# Design review: a nanobody against 6-phosphogluconolactonase

The site on this alphaproteobacterial 6-phosphogluconolactonase posed a problem of mixed chemistry. Its helices and loops placed many acidic side chains among leucines, alanines, histidines and aromatic rings. Covering nonpolar surface is generally favorable, but carboxylates and backbone groups covered along with it lose their water and need new partners.

Target sequence: MRCSPPTVTLGTAKRKKFKMNNIRVIKKDSRDALLTTLLADIMAGLSNAVATRDQASMLLSGGTSPGALYQMMAQQEFDWDKVWFGLSDERWVAPDHADSNEKLVHDTLLRQKAAAAHFIGLKSLEEDIVKGADLSNHALEDLPSPYDITLLGMGLDGHTASLFPDSPDTPAALAADALSLCHPIRRGAGETPRISMTRNALLNSGEIKLLIYGDEKWAVFEQARQQISNHQPVSHILNQTQTPVTLYWAP

Starting nanobody sequence: QWQLVESGGGLVQAGGSLRLSCTASGFTVRKYAMGWYRQTAGNEREWVAFIFIRGSIVYADSVKGRFTISRDNAKNTVYLQMNSLKPEDTAVYYCATMVGLGSTSRSGDDYWGQGTPVTVSS

Predicted starting complex, target first:
Amino acid sequence: MRCSPPTVTLGTAKRKKFKMNNIRVIKKDSRDALLTTLLADIMAGLSNAVATRDQASMLLSGGTSPGALYQMMAQQEFDWDKVWFGLSDERWVAPDHADSNEKLVHDTLLRQKAAAAHFIGLKSLEEDIVKGADLSNHALEDLPSPYDITLLGMGLDGHTASLFPDSPDTPAALAADALSLCHPIRRGAGETPRISMTRNALLNSGEIKLLIYGDEKWAVFEQARQQISNHQPVSHILNQTQTPVTLYWAP
Amino acid sequence: QWQLVESGGGLVQAGGSLRLSCTASGFTVRKYAMGWYRQTAGNEREWVAFIFIRGSIVYADSVKGRFTISRDNAKNTVYLQMNSLKPEDTAVYYCATMVGLGSTSRSGDDYWGQGTPVTVSS
Repeated sequence: MRCSPPTVTLGTAKRKKFKMNNIRVIKKDSRDALLTTLLADIMAGLSNAVATRDQASMLLSGGTSPGALYQMMAQQEFDWDKVWFGLSDERWVAPDHADSNEKLVHDTLLRQKAAAAHFIGLKSLEEDIVKGADLSNHALEDLPSPYDITLLGMGLDGHTASLFPDSPDTPAALAADALSLCHPIRRGAGETPRISMTRNALLNSGEIKLLIYGDEKWAVFEQARQQISNHQPVSHILNQTQTPVTLYWAP
Repeated sequence: QWQLVESGGGLVQAGGSLRLSCTASGFTVRKYAMGWYRQTAGNEREWVAFIFIRGSIVYADSVKGRFTISRDNAKNTVYLQMNSLKPEDTAVYYCATMVGLGSTSRSGDDYWGQGTPVTVSS
């Protein structure tokens, strides 16, 4: 029960080699079929959390891929006032800006039946992201943890959340000893700063659901699941044994 | 639409006190992290105090020990008690949520009210 990553030279029945996380893969022929399955799995997970803990929490991903899912979730009959939503990452833009993930969530999910759910965002009104992230870390203490479900996407560069491989901030956010829940992610000149949940915060989840489309992202996923690398930050999520990961894929 | 209305500002001598109020309409302050920013002449707005949904409180170092934030859920109002005021506390004070109040508001101040001016004379 107190196993650590052992060396092969300790190869007795009392110790095992490092066990890779078995990633469950759900493939569908269409994106609509995939989102229908993902919706059912999310609602089941939230239902179990409410039955067990009288509350549920979920981290949401931005981008255009999950918008349809959020609209479908908004229509579900559910005890939504027991549900707490947060974000895996955010653009450091005004909350009404077209690129705001918070805006996406309000426009698609926090409507209709799901309007009663709670929401904890990552963007403060502070213009300086470093000062703003301090406030955001305090706000996240209100989000019930461990998070029951974390929804993530992935880029062609292997980023997840806003853990971009080309940001000098990403190594600190991926560090095993990171204490913060979220961290500024600044990229090069002209790039909008991001704030991301840290690796440790994302792994503090009951399960991670990874949503990707298409053959190019499938190839990136297959490469990233082979070993941990800071060149593909998603590999830190795919090559660990703390948190179950399910991939949802369609062409 | 959601609105935040600040009041209670004014002119006060150094060492004095003021209590600011922020009344919300269109949403319940209990559901959001609520707080205060201030803007001094020639500077960007800076946060000074926040009260979070589960009741934890944070203060900026410049006001810690002098300012107290509180919330009255029955009145849908957040307060900032400002004691031992200094001339450097002179600013326009804005009430805000931690996050945006929805996607439909479009203004240059985003989700800010008009602010309430505070002048601390030396």

Nothing here was measured: the structures were predicted, and every judgment about binding was inferred from them. Residues are numbered sequentially along each chain, without an antibody numbering scheme.

In the starting model, the binder's CDR2 lay along the target helix spanning L135 to D142, and its CDR3 reached from that helix to target P95, E102 and D107. Binder framework residues Y37, W47 and W112 met the target loop around L125 and E126. Each variant was made from the best design so far, called the working design.

1. The first variant combined F50I and R54H in CDR2. Binder F50 had rested on target L135, while R54 lay against target D142 and formed hydrogen bonds involving the backbone of each. The variant underperformed the starting design in silico and was dropped. I50 still reached L135, and H54 hydrogen-bonded to target E141 and D142, but the nanobody shifted and lost framework hydrogen bonds to target L125 and E126. Those distant losses may have outweighed the local gain.

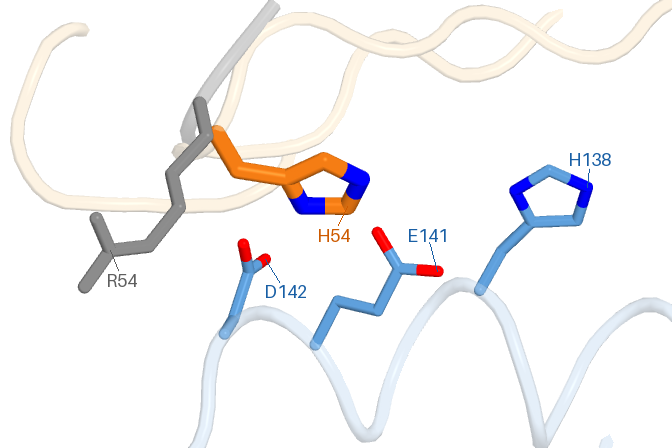
R54H near target H138, E141 and D142, with the old binder laid onto the new pose; the old side chain is gray, the new one orange and the target residues blue. Only one of the repeated predictions is pictured each time, with dashes for its possible hydrogen bonds; the text follows the consensus of the predictions, so the two can differ.

2. R54Y replaced the CDR2 arginine bonded to target D142, and R106N replaced a CDR3 arginine that only grazed target D96. In the prediction this pair came out far behind. The nanobody could not be placed reliably, so there were no new contacts to interpret. Removing two positive charges opposite an acidic surface was a plausible cause, though the changes could not be separated.

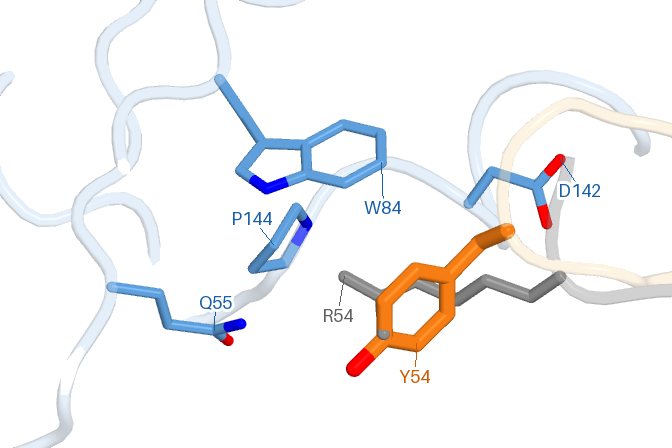
R54Y with target Q55, W84, D142 and P144.

3. K31Q, F52Y and S103R altered one residue in each CDR. Binder K31 had no consistent partner, F52 covered target L135, H138 and A139, and S103 hydrogen-bonded to target D107. The result underperformed by a wide margin in silico. Neither Q31 nor R103 found a steady contact, and Y52 kept H138 and A139 but left L135. The pose moved, trading some framework hydrogen bonds for new contacts. The lost D107 bond or the added hydroxyl at binder position 52 could have contributed.

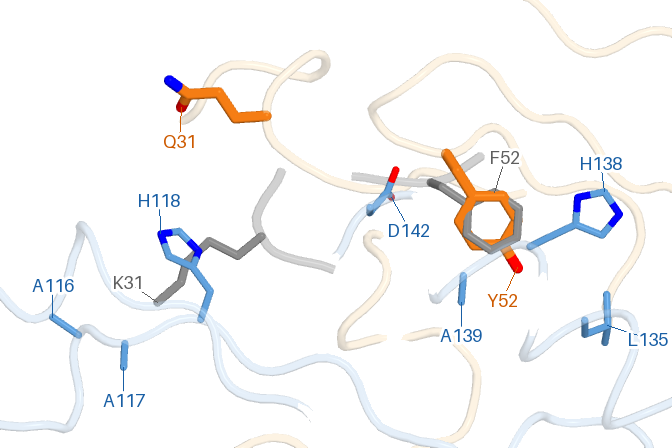
F52Y and K31Q with target A116, H118, L135, H138 and A139.

4. K31R in CDR1 was joined by M98W and V99N in CDR3. Binder K31 was unengaged, M98 lay among target S124, L135, S136 and A139, and V99 leaned on target E102. The prediction put this variant about level with the starting design, which stayed in place. R31 found no partner. W98 kept the methionine's contacts and added target K123 and a backbone hydrogen bond with target L125, while N99 hydrogen-bonded to E102. Binder G100 lost its own bond to E102, but the contacts did not clearly explain why the gains brought no advantage.

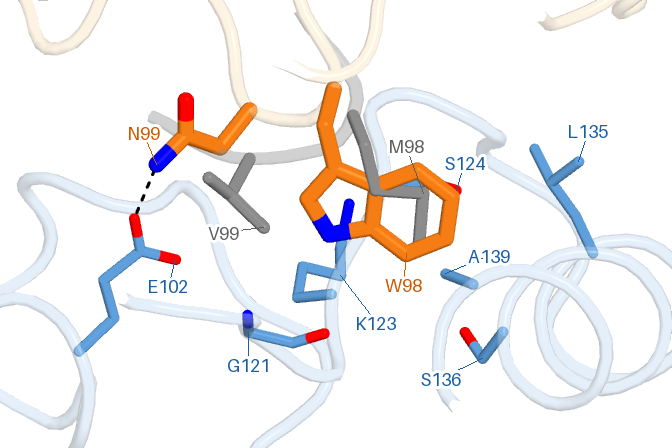
M98W and V99N with target E102, K123, S124, L135, S136 and A139.

5. R54W removed the arginine at target D142, and V99E replaced the valine beside target E102. This variant fell far behind in the prediction and gave no dependable binding geometry. A glutamate next to E102 would be expected to repel it, and the tryptophan exchanged a flexible cation for a rigid, neutral ring. Either might have been enough.

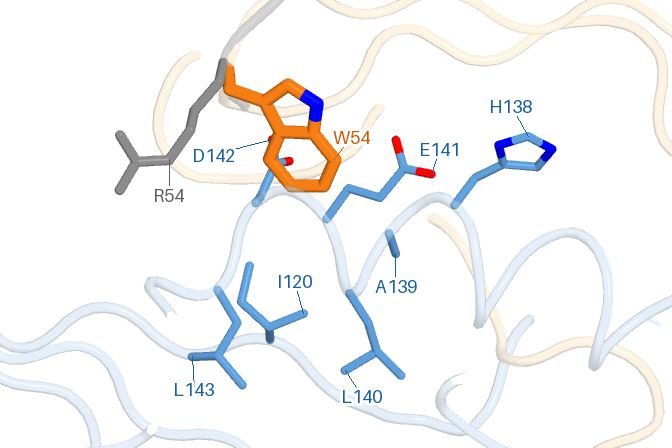
R54W, with the variant laid onto the earlier design's pose, near target I120 and H138 through L143.

6. K31R was next paired with V99S, changing the unengaged CDR1 lysine and the valine against target E102. The pair outperformed the starting design in silico, and this variant became the working design. R31 now formed a salt bridge with target D81 and a hydrogen bond to the backbone of target A116. S99 hydrogen-bonded to E102, although binder G100 no longer did, and a close approach between binder E44 and target E127 disappeared. Better pairing of acidic groups probably helped. Since R31 had been idle in variant 4, its contacts seemed to depend on context.

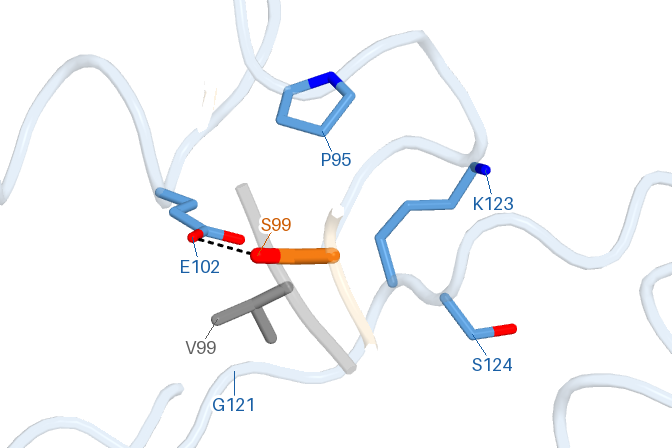
V99S with target P95, E102, G121, K123 and S124.

7. F52Y and V58F enlarged two CDR2 side chains. Binder F52 had touched target L135, H138 and A139, and V58 also met H138. The variant underperformed the new working design severely in silico, and its position on the target was uncertain. Crowding around H138 was one possible reason. F52Y had now appeared in two large setbacks, although never alone.

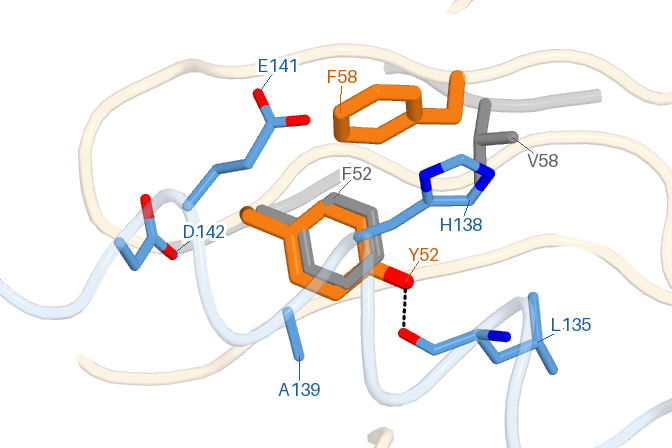
F52Y and V58F with target L135, H138, A139, E141 and D142.

8. This variant combined R54Y with M98W. In the working design, R54 contacted target W84 and D142, while M98 lay among target S124, L135, S136 and A139 and shared a backbone hydrogen bond with target L125. It came out far behind in the prediction, with no trustworthy model of the complex. Tryptophan at binder position 98 had been tolerated in variant 4, so suspicion fell mainly on the loss of R54.

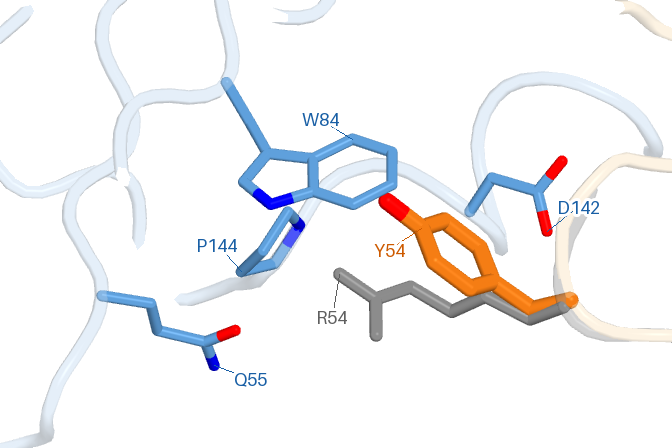
R54Y, with the variant laid onto the earlier design's pose, near target Q55, W84, D142 and P144.

9. S56K and M98W changed a CDR2 serine that scarcely reached target E141 and the methionine between target S124 and the L135 helix. The prediction placed this variant ahead, and both changes were carried forward. K56 made a salt bridge with E141 and a hydrogen bond to target H138. W98 spread across target K123, S124, L135, S136 and A139 and hydrogen-bonded to the backbone of target G121. Binder S99 also switched to G121, while G100 regained its bond to target E102. The lysine plausibly supplied a missing countercharge, and the indole offered both a broad face and a hydrogen-bond donor, but their shares of the gain were unknown.

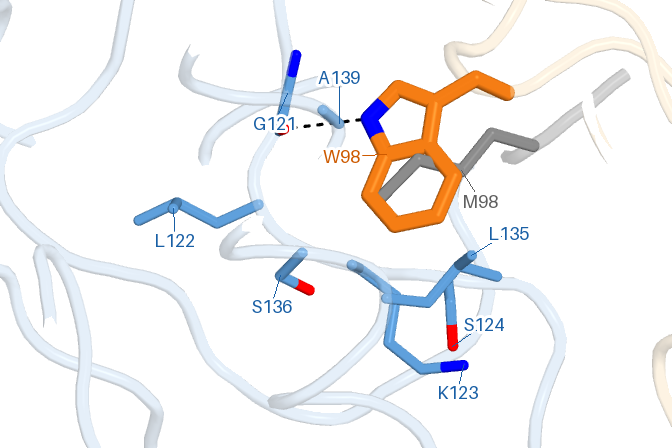
M98W with target G121 through S124, L135, S136 and A139.

10. V58I in CDR2 came with L101P and G108Y in CDR3. Binder V58 had rested against target H138, L101 brushed target H106, and G108 bonded through its backbone to target D96. Together they outperformed the working design in silico, and all three were kept. I58 and P101 made much the same contacts as their predecessors. Y108 retained the D96 bond, laid its ring against target A94, P95 and L125, and hydrogen-bonded to the L125 backbone. Elsewhere, binder I53 reached target I120 and binder Y111 bonded to target E102, while framework contacts rearranged. The tyrosine offered the most visible explanation, though proline may also have stiffened the loop.

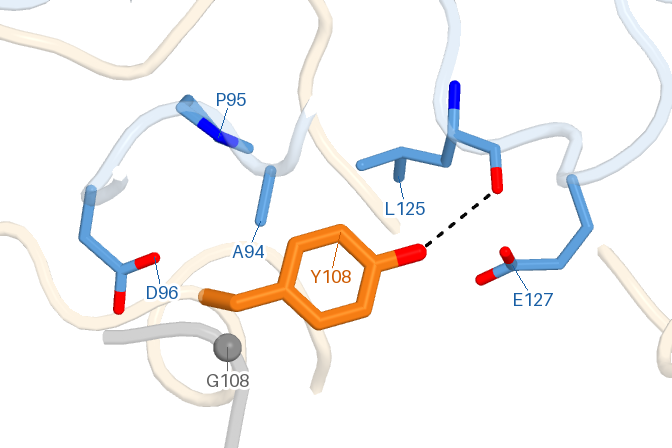
G108Y with target A94, P95, D96, L125 and E127.

11. R31W and F50D were tried together. Binder R31 had paired with target D81, bonded to the backbone of target A116 and A117, and touched target H118; binder F50 lay on target L135. The variant came out behind in the prediction and was set aside. W31 met target W84 and H118 but made none of the arginine's polar bonds, and D50 hardly reached L135. The likely costs were the lost salt bridge and a carboxylate placed opposite a leucine.

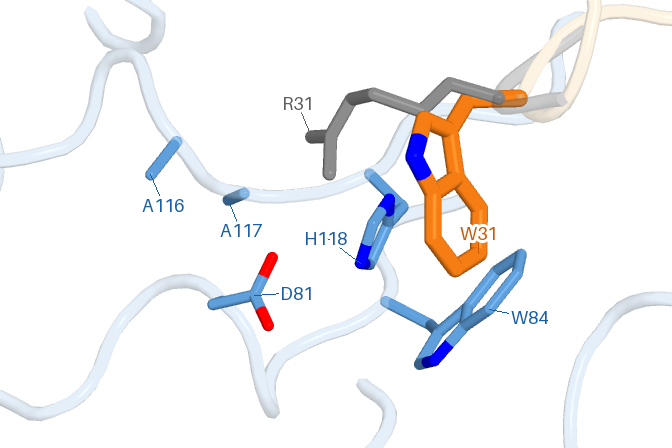
R31W with target D81, W84, A116, A117 and H118.

12. K56E reversed the charge facing target E141 and H138, and W98K replaced the indole that bonded to target G121 and covered S124, L135, S136 and A139. In silico the combination underperformed heavily, leaving no credible placement of the nanobody. E56 would probably repel E141, while lysine at binder position 98 would bring a charge into a space that had suited large, neutral side chains.

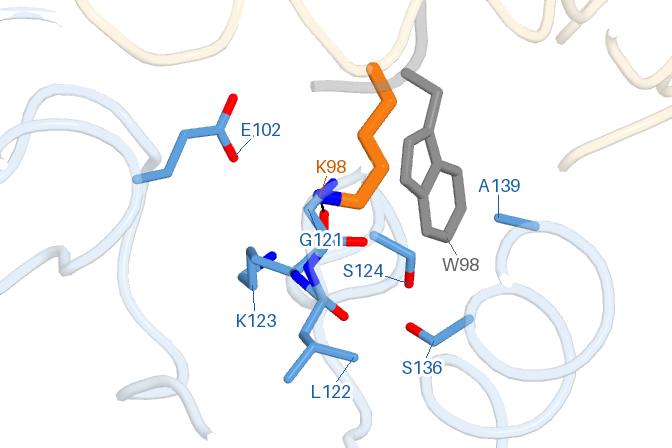
W98K with target E102, G121 through S124, S136 and A139.

13. F52L changed the CDR2 ring lying over target H138 and A139, and T97R changed a CDR3 threonine at the fringe of target L125. The prediction left this variant behind the working design. L52 contacted target D142 instead, R97 remained marginal, and binder K56 lost its hydrogen bond to H138. Contacts with target F119 and I120 also changed. Leucine may have seated CDR2 on the helix less well than a flat ring, although a cost from the arginine could not be excluded.

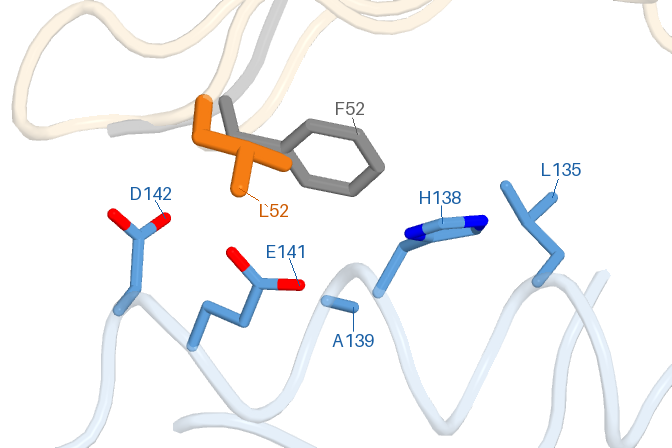
F52L with target L135, H138, A139, E141 and D142.

14. S99V and Y108S both fell in CDR3. Binder S99 had touched target F119 and bonded to the target G121 backbone, while Y108 covered target A94, P95 and L125 and bonded to D96 and L125. This variant underperformed in silico. V99 lay against target E102 and F119 without the G121 bond, and S108 retained only the backbone bond to D96. Each change removed a hydrogen bond and one also removed a broad ring contact, which together probably accounted for the decline.

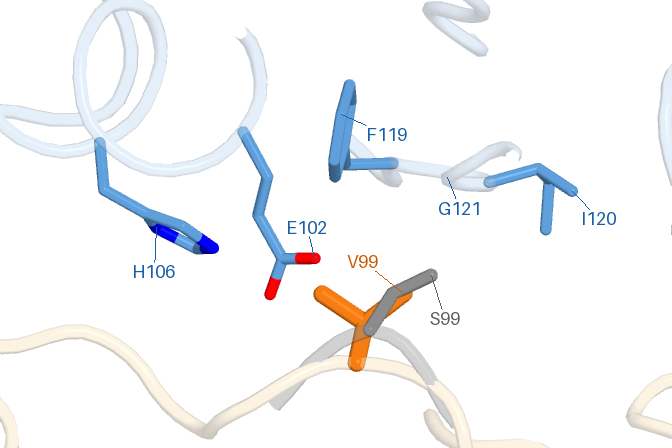
S99V with target E102, H106, F119, I120 and G121.

15. A96K replaced a binder alanine in faint contact with target L125, and W98E replaced the tryptophan spanning target G121, S124 and the L135 helix. The pair finished far behind in the prediction. K96 reached L125, but E98 only skimmed target K123 to L125 and lost the helix altogether. The salt bridge from binder R31 to target D81 also disappeared. As in variant 12, a charged residue seemed a poor substitute for the indole, with the caveat that a second change came with it.

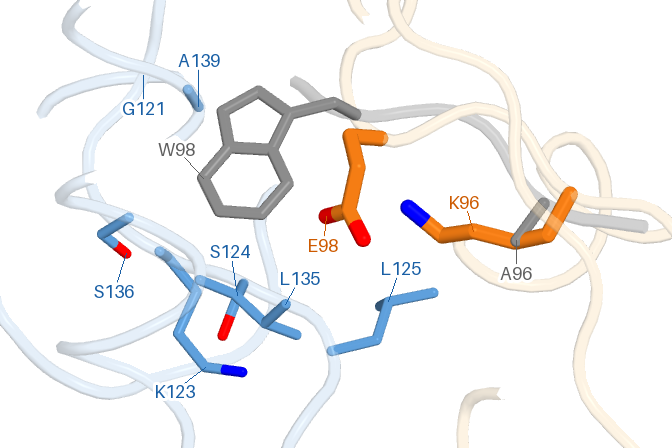
W98E and A96K with target G121, K123, S124, L125, L135, S136 and A139.

16. R54E, A96D and T97L altered the binder arginine at target W84 and D142 and two CDR3 residues that lightly touched target L125. The variant greatly underperformed in silico, and no reliable complex emerged. Removing a cation and adding two carboxylates probably set up repulsion with the acidic site, particularly near D142.

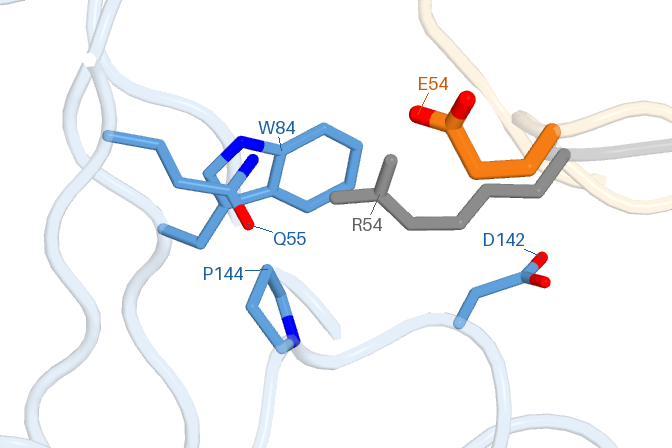
R54E with target Q55, W84, D142 and P144.

17. A96V, G102N and Y111L were all in CDR3. Binder A96 and G102 had only glancing contacts with target L125 and H106, respectively, while Y111 lay on target P95 and L125 and hydrogen-bonded to target E102. The prediction was roughly a tie, so the working design was retained. V96 settled against L125, and N102 hydrogen-bonded to H106 and the backbone of target A115 and A117. L111 kept the nonpolar contacts but lost the E102 bond, and binder S99 let go of target F119 and G121. Gains and losses apparently cancelled.

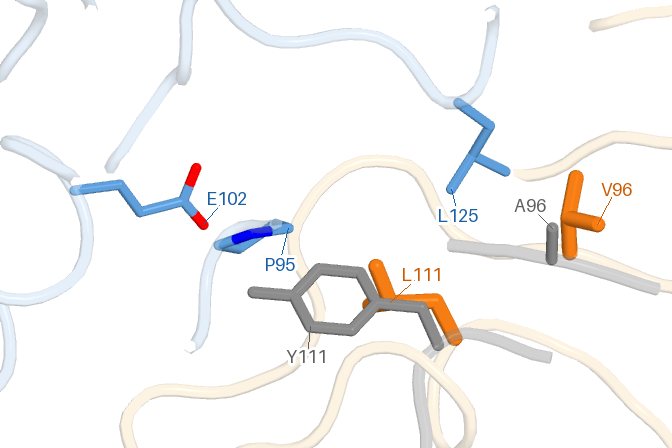
Y111L and A96V with target P95, E102 and L125.

The best design overall was variant 10, which carried K31R, S56K, V58I, M98W, V99S, L101P and G108Y. It came out far ahead of the starting design in the prediction, and its interface was modelled with confidence.

Final nanobody sequence: QWQLVESGGGLVQAGGSLRLSCTASGFTVRRYAMGWYRQTAGNEREWVAFIFIRGKIIYADSVKGRFTISRDNAKNTVYLQMNSLKPEDTAVYYCATWSGPGSTSRSYDDYWGQGTPVTVSS

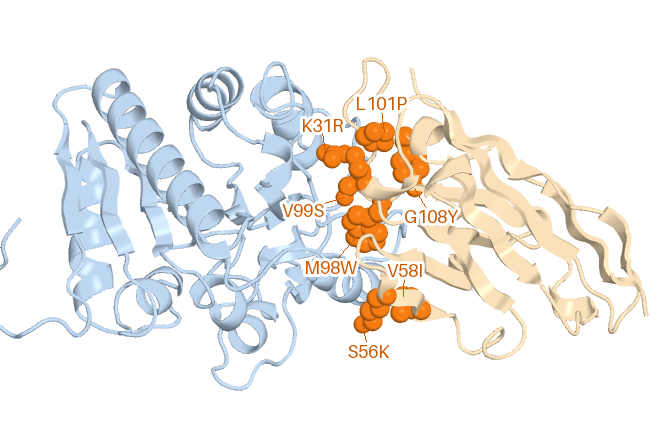
The whole final complex, with the target pale blue, the binder pale orange and the side chains that differ from the start as orange spheres.

For this target, the predictions favored positive side chains placed at particular acidic residues: binder R31 at target D81, K56 at target E141 and R106 at target D107. They also favored keeping binder R54 against target W84 and D142. Every variant that replaced it fell behind, with histidine the least damaging, although its modelled contacts were packing and backbone hydrogen bonds, so charge may not have been its whole contribution.

Between those polar anchors, the predictions favored large, neutral side chains. Binder W98 filled the space between the target's G121 to S124 loop and the L135 helix, where methionine also served. Binder W47, F50, F52 and I58 covered that helix, and I53 reached target W84 and I120. Binder Y108, Y111 and W112 gathered around target L125, with both tyrosines adding hydrogen bonds, and binder Y37 bonded to neighboring target E126. At binder position 99, the favored designs carried a small hydrogen-bonding serine.

The predictions disfavored variants with new acidic residues at binder positions 50, 54, 56, 96, 98 or 99, a charge of either sign at 98, or tyrosine or leucine in place of F52. Extra contacts brought no clear benefit when existing ones were lost alongside them. Because every variant combined changes, these preferences remained inferences from recurring patterns in the models.